# Editing a minibinder against precorrin-2 dehydrogenase

The starting design is an 84-residue minibinder that lays a sheet and its first helix against precorrin-2 dehydrogenase from Eubacteriales. All structures and outcomes described here are computed predictions, not experimental measurements.

The target sequence, possibly one domain of the enzyme: MGAYFPIFINMEGKQVQVFGGGTIAGRRISVLLEFGARICVTAPEISEDLKELAEREANLTLEYRTFRPGELQEADMVLAATDDKNVNDMIYRECRHKGILVNVASDKEKCDFYFPGIAREGEITVGITAGGVNHRKAAQVTADIQKLLKSQEGEDL

The starting binder: MKLIINPKINPFNRKIAEKAYEKYREQFGDDDRYDMVVDEVAHAPGLWEAVDARLVRKSTGEEKELLLAIQIDEEGNVELKKLN

Modelled complex:
Amino acid sequence: MGAYFPIFINMEGKQVQVFGGGTIAGRRISVLLEFGARICVTAPEISEDLKELAEREANLTLEYRTFRPGELQEADMVLAATDDKNVNDMIYRECRHKGILVNVASDKEKCDFYFPGIAREGEITVGITAGGVNHRKAAQVTADIQKLLKSQEGEDL
Amino acid sequence: MKLIINPKINPFNRKIAEKAYEKYREQFGDDDRYDMVVDEVAHAPGLWEAVDARLVRKSTGEEKELLLAIQIDEEGNVELKKLN
Repeated sequence: MGAYFPIFINMEGKQVQVFGGGTIAGRRISVLLEFGARICVTAPEISEDLKELAEREANLTLEYRTFRPGELQEADMVLAATDDKNVNDMIYRECRHKGILVNVASDKEKCDFYFPGIAREGEITVGITAGGVNHRKAAQVTADIQKLLKSQEGEDL
Repeated sequence: MKLIINPKINPFNRKIAEKAYEKYREQFGDDDRYDMVVDEVAHAPGLWEAVDARLVRKSTGEEKELLLAIQIDEEGNVELKKLN
């Protein structure tokens, strides 16, 4: 397991390229948009949920095509979440060559960063990771922390 | 059992809550004495989501806390765990 240092990144205005239009991509995108990321989704087919989201979210753009080798230029971050392992590997290698941070959704060994569990209430944000393992324990901790934050709503802190 | 979802929950998390409700009924039974109220869905590591819910007894309004973890993989397979 790599040494993943927990930091908070200002995502406002960051350019995120997402390859894949399915369930994993959609869930990660919905979170990133809450943090102000600018996202372009590239996939030959994109779920109806993502299409609906793009109609409401100015920061979300859709492109109906596959990854084109060499196209990564200005991305701050890349999420490789296609259903084709070979395409995900090509994306990963281009990111490594160009020094772009990449997360390959299906391969924890090919991630420069993890998507944490997130609990938010008011101005408090808590990020939770189990380092790519024991995801059920991490889900338990995420639920417990969310409950803790919610129980302090309406109290003088 | 009826499902009530906090209207402030975004469409992706609403679908997660709906799947959690259906899987809960499958695994733990459809107890018609209660309704499920989903208050929040939080992203958890991996493909897990944490579902913060309540079971509300229809006859009395008595509430029990229900904390669920749900995973939905790329193929649509659902795993649900009751956390409490």

The binder's second strand pairs backbone to backbone with the target, His43 to target Ile118. On one side, binder Glu49 forms a salt bridge with target Arg27. On the other, the sheet follows a target helix from His135 to Lys150, with acidic side chains meeting its Arg136, Lys147 and Lys150.

## His43Phe, Ala44Val, Glu65Leu and Leu83Met

In the second strand, His43 touches target Val31, and Ala44 sits against target Ala139 and Thr142. Glu65, in the fourth strand, pairs with target Lys147, while loop residue Leu83 rests on target Gln140.

The mutant ranks lower than the starting design, which remains the parent sequence. It cannot be placed reliably on the target, and the effects of the four edits cannot be separated.

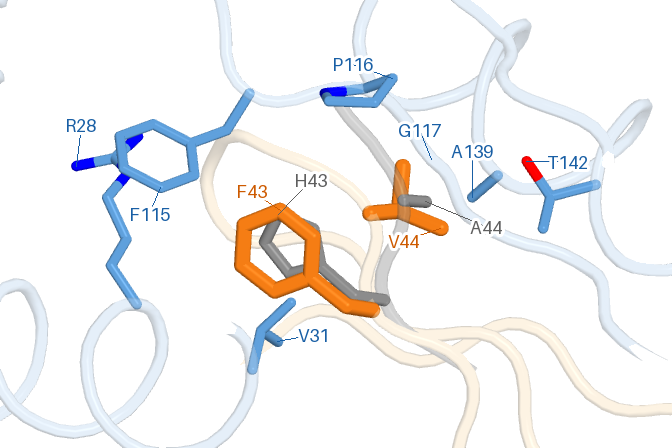
His43Phe and Ala44Val near target Val31, Ala139 and Thr142, with old side chains gray, new ones orange and target residues blue. These views use one predicted model apiece and draw its polar contacts as dashes; only those that persist from model to model count as bonds in the text.

## Asp52Asn

Asp52, in the third strand, forms a salt bridge with target Lys150. Asparagine keeps the shape but removes the charge.

The modelled interaction gets stronger, and the edit is carried forward. Asn52 lies against target Ala143 and hydrogen-bonds to its backbone. An amide can donate a hydrogen bond where a carboxylate cannot, which probably outweighs the lost ion pair.

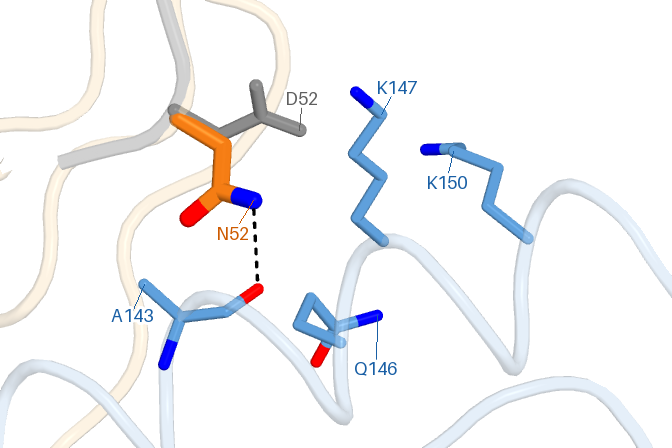
Asp52Asn with target Ala143, Gln146, Lys147 and Lys150.

## Gly46Ser

Gly46, in the loop between the second and third strands, only grazes target His135.

The ranking hardly moves, so glycine stays. Serine brushes target Gly132 and His135, apparently too lightly to matter.

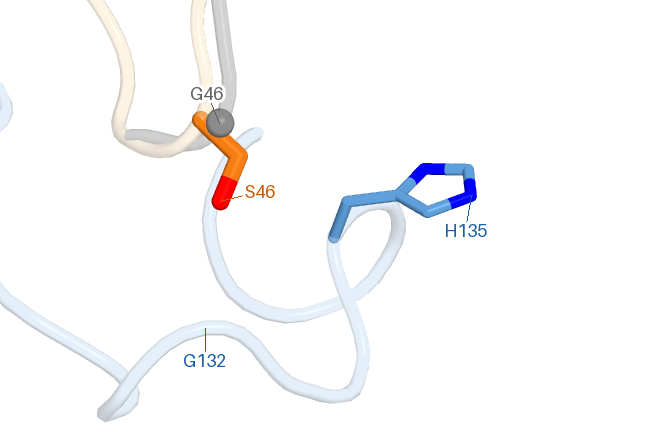
Gly46Ser beside target Gly132 and His135.

## His43Trp

This edit enlarges the ring that touches target Val31, at the position whose backbone pairs with target Ile118.

The mutant ranks far lower and is dropped. No dependable binding arrangement emerges, so the reason is an inference: the fused indole may be too bulky to fit while the backbones stay paired.

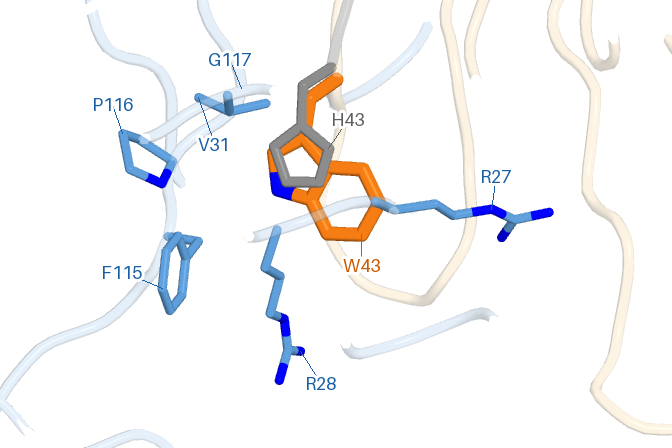
His43Trp among target Arg27, Arg28, Val31 and Phe115.

## Glu49Leu, Glu65Lys, Glu74Leu and Lys82Gln

Glu49, in the third strand, pairs with target Arg27, as Glu65 does with target Lys147. Loop residue Glu74 hydrogen-bonds to the backbone of target Thr23 and Ile24 at the start of a helix. Lys82, in the fifth strand, scarcely reaches target Arg136.

Here the modelled interaction gets much weaker, and the parent sequence stands. The mutant's placement is uncertain. Removing three carboxylates that face basic side chains or backbone amides is a plausible cause, though no single edit can be blamed.

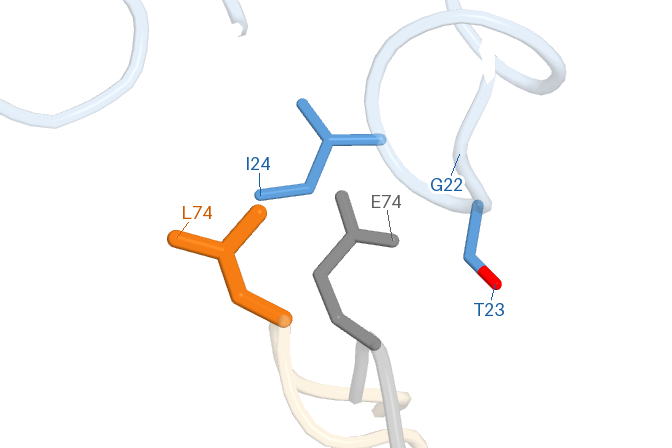
Glu74Leu, laid onto the earlier design's pose, with target Gly22, Thr23 and Ile24.

## Glu65Leu

Glu65 both lies along target Lys147 and pairs with its charge. This time leucine replaces it with no other edit.

The result ranks lower, so glutamate is retained. Leucine still touches the lysine but cannot form the salt bridge, suggesting that charge matters here beyond simple packing.

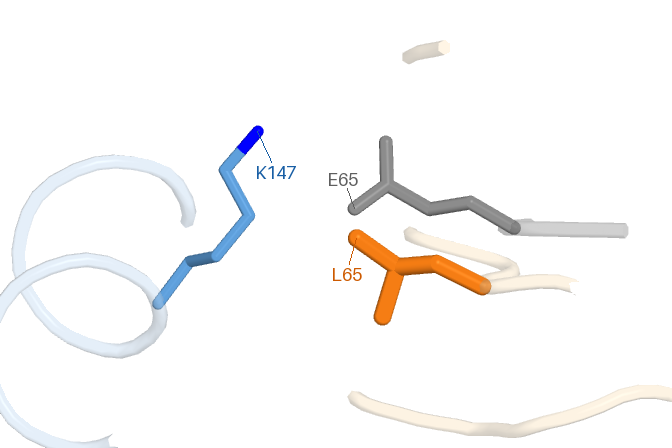
Glu65Leu next to target Lys147.

## Ile16Val, His43Tyr, Gly46Asp and Glu74Asp

Ile16, in the first helix, and Gly46 make only glancing contact with target Arg27 and His135, respectively. His43 meets target Val31 and Ile118, and Glu74 caps the target helix at Thr23.

Together the edits rank lower, and the set is discarded. There is no trustworthy pose to explain why. A shorter acid might miss the helix end, but any of the four could be responsible.

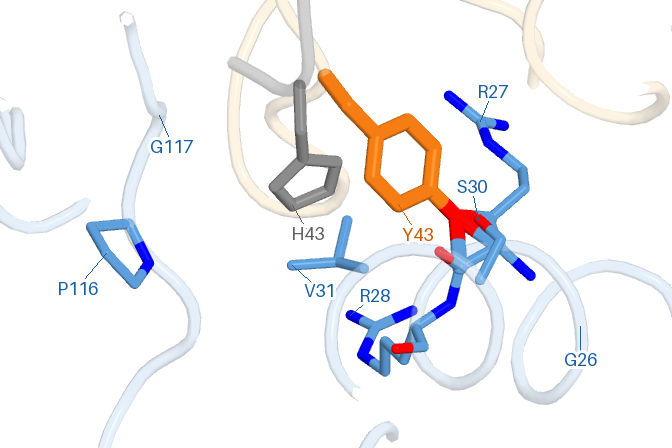
His43Tyr with target Arg27, Arg28, Val31 and Pro116.

## Phe12Lys, Ala44Ile, Ile72Glu and Lys82Ile

Phe12, in the first helix, covers target Gly26, Arg27, Ser30 and Asp49, while Ala44 faces target Ala139 and Thr142. Ile72, in the fourth strand, touches target Arg27 and bonds to it through its own backbone. Lys82 is marginal to the interface.

This mutant ranks far below the parent sequence and is set aside, with no reliable placement. Isoleucine might crowd the helix that alanine fits against, but that edit is never tested alone.

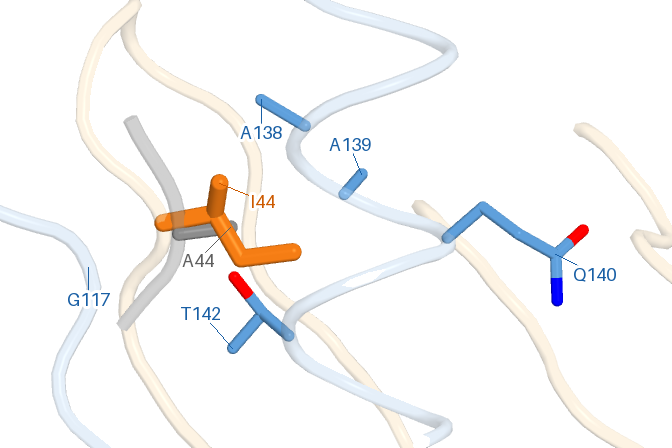
Ala44Ile, laid onto the earlier design's pose, with target Ala138, Ala139 and Thr142.

## Leu83Thr

Leu83, near the binder's C terminus, leans on target Gln140. Threonine is smaller and more polar.

The modelled interaction gets weaker, and leucine stays. Thr83 touches target Gln140 and Ala143, but binder Asn52 loses its hydrogen bond and binder Glu65 its salt bridge. Those indirect losses probably outweigh the packing gained elsewhere.

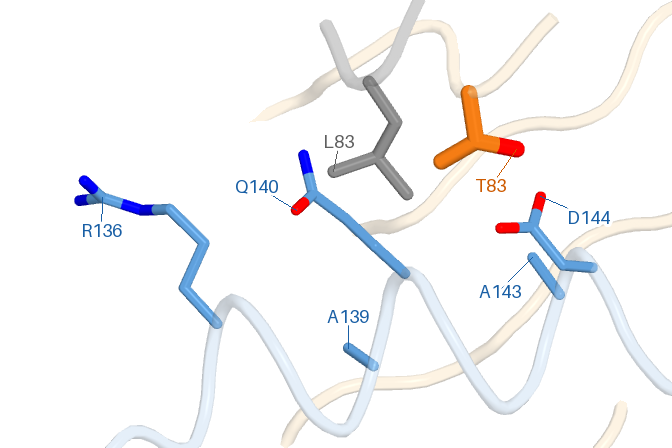
Leu83Thr near target Arg136, Gln140 and Ala143.

## Phe12Glu

An acid replaces the aromatic ring that lies across target Gly26, Arg27, Ser30 and Asp49.

The two designs rank about equally, and phenylalanine is kept. Glu12 instead touches target Leu53 and forms a salt bridge with target Arg56, seemingly an even trade.

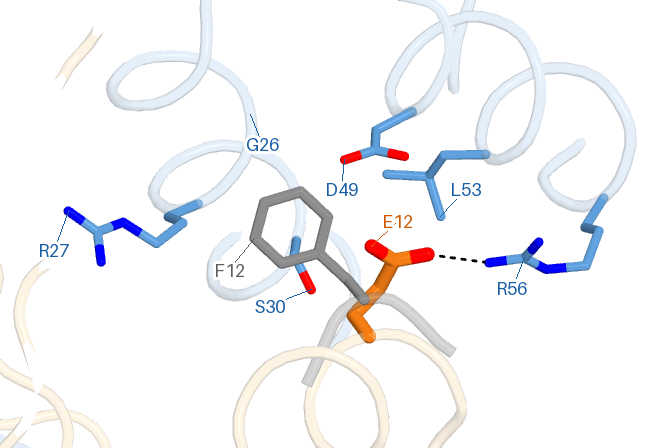
Phe12Glu with target Gly26, Ser30, Leu53 and Arg56.

## Glu49Asp

Binder Glu49 rests against target Arg27 and pairs with its charge. Aspartate is one methylene shorter.

This mutant ranks higher and becomes the parent sequence. The salt bridge survives without the side-chain packing, and binder Ile16 now settles against the same arginine. The shorter acid may hold its partner with less flexibility, though binder Glu40 also ends up near the like-charged target Glu121.

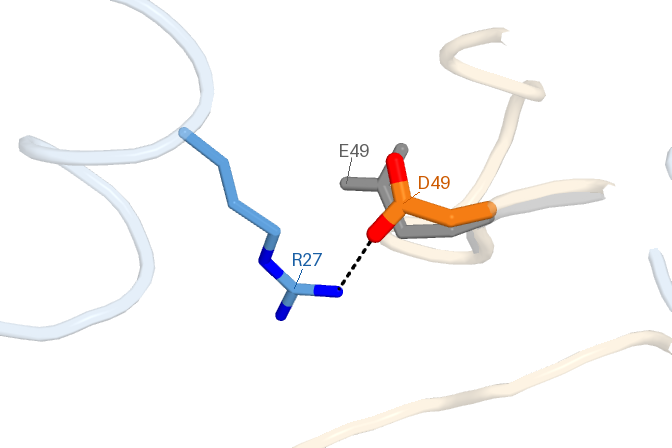
Glu49Asp beside target Arg27.

## Leu47Asp

Leu47, in the third strand, touches target Ile24, and its backbone hydrogen-bonds to target Arg27.

With aspartate the modelled interaction gets stronger, so the edit is kept. Asp47 still touches target Ile24 and, in place of the backbone bond, makes a salt bridge with target Arg28. Giving this second arginine an acidic partner likely explains the gain.

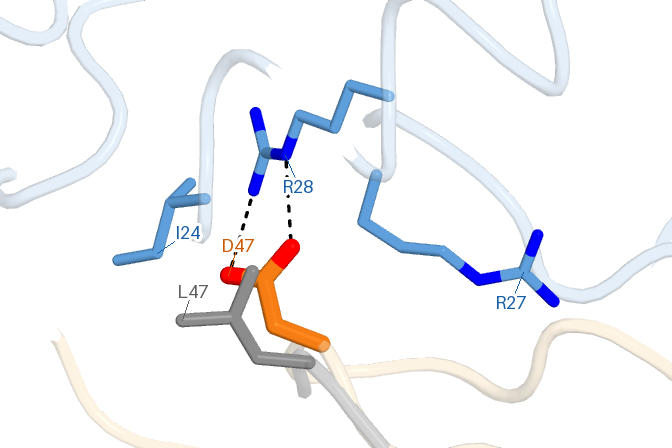
Leu47Asp with target Ile24, Arg27 and Arg28.

## Asn6Asp, Glu40Ser, His43Tyr and Trp48Gln

Loop residue Asn6 has no consistent partner. Glu40, in the second strand, touches target Gln146 and lies near target Glu121. His43 now contacts target Arg27, Val31 and Phe115, and Trp48, in the third strand, rests on target His135.

The combination ranks higher, and all four edits go forward. Asp6 pairs with target Lys150, and Ser40 keeps its packing without the like-charge contact. Tyr43 preserves the backbone pairing, reaches target Pro116 and Gly117, and hydrogen-bonds to target Arg28. Gln48 bonds to the backbone of target His135.

Each change looks useful, but none is isolated. His43Tyr also appeared in a lower-ranking mutant, so its companions or the surrounding sequence presumably matter.

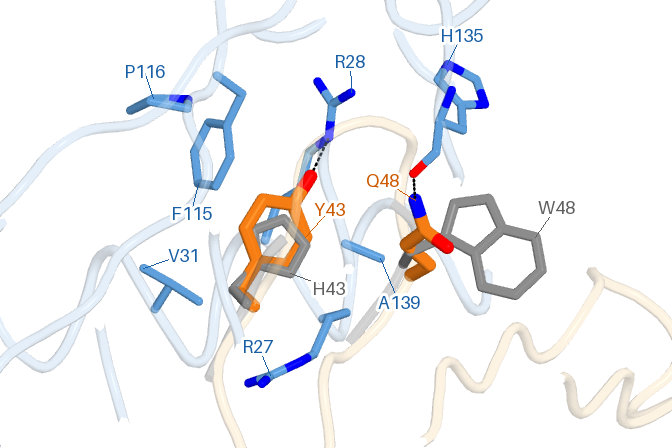
His43Tyr and Trp48Gln with target Arg28, Val31, Phe115, His135 and Ala139.

## Asn52Gln

Asn52 hydrogen-bonds to the backbone of target Ala143. Glutamine carries the same amide one carbon farther out.

The longer version ranks lower and is not kept. Gln52 lies against target Lys147 and loses the backbone bond. Taken with the original aspartate, this suggests that the site favors a donor of just asparagine's reach.

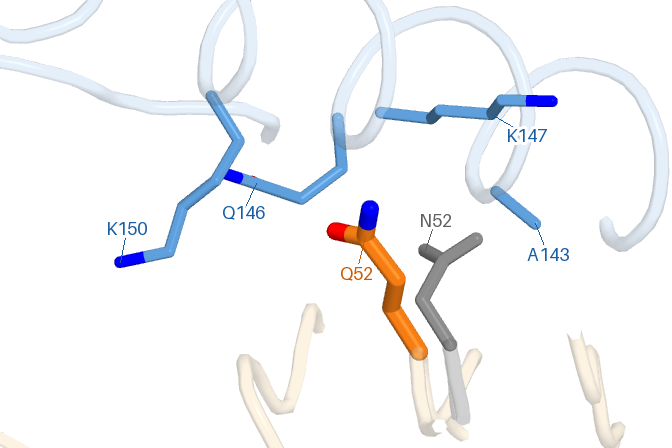
Asn52Gln near target Ala143, Gln146 and Lys147.

## Tyr43Asn

Tyr43 fills the space between target Arg27, Arg28 and Val31 and the target segment from Phe115 to Gly117.

The modelled interaction gets far weaker, so tyrosine remains. Asn43 keeps the backbone pairing, touches target Val31 and bonds to the backbone of target Pro116, but most of the ring's contacts vanish. Binder Asn13 and Ile16 also lose hold of target Arg27. Backbone bonds apparently cannot replace a well-filled pocket.

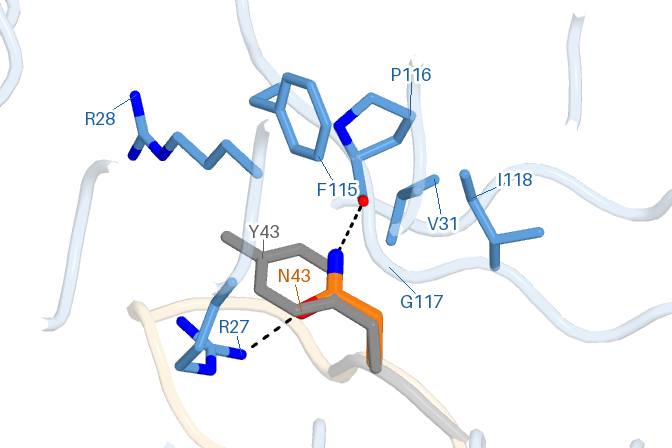
Tyr43Asn among target Arg28, Val31, Pro116 and Ile118.

## Asn13Asp

Asn13, in the first helix, hydrogen-bonds to target Arg27. The edit adds a negative charge.

The ranking is essentially unchanged, and asparagine stays. Asp13 forms a salt bridge with that arginine but also sits near target Glu34, so attraction and repulsion may cancel.

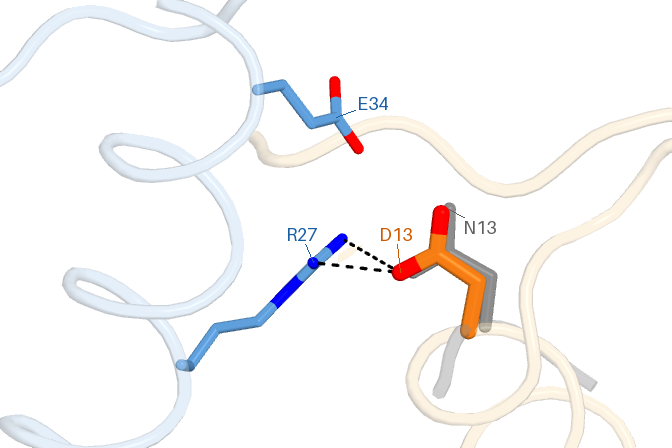
Asn13Asp with target Arg27 and Glu34.

## The final design and what the target favors

The best design carries Asn6Asp, Glu40Ser, His43Tyr, Leu47Asp, Trp48Gln, Glu49Asp and Asp52Asn. It ranks far higher than the start, and its interface is predicted with confidence.

Its sequence: MKLIIDPKINPFNRKIAEKAYEKYREQFGDDDRYDMVVDSVAYAPGDQDAVNARLVRKSTGEEKELLLAIQIDEEGNVELKKLN

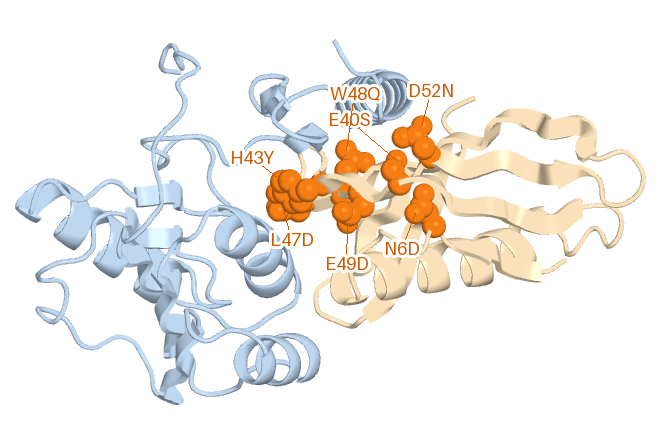
The whole final complex, with the target pale blue, the binder pale orange and the side chains that differ from the start as orange spheres.

The predictions favor a binder strand paired with target Ile118, carrying a single polar ring at position 43. Tyrosine serves in the best design, whereas bulky tryptophan and small asparagine are both costly. Around it, they favor acids with specific partners: binder Asp47 for target Arg28, binder Asp49 for target Arg27 and binder Glu65 for target Lys147. Binder position 52 does best with a short amide that reaches the target backbone.

Small Ala44, helix-capping Glu74, Asp6, Ser40 and Gln48 are reasonable to keep in the binder, though the evidence comes only from combined edits. The single edits at binder positions 12, 13 and 46 make little difference. The predictions argue against stripping acids from this basic surface without a replacement bond, lengthening the amide at 52, or exchanging the leucine at 83 for threonine.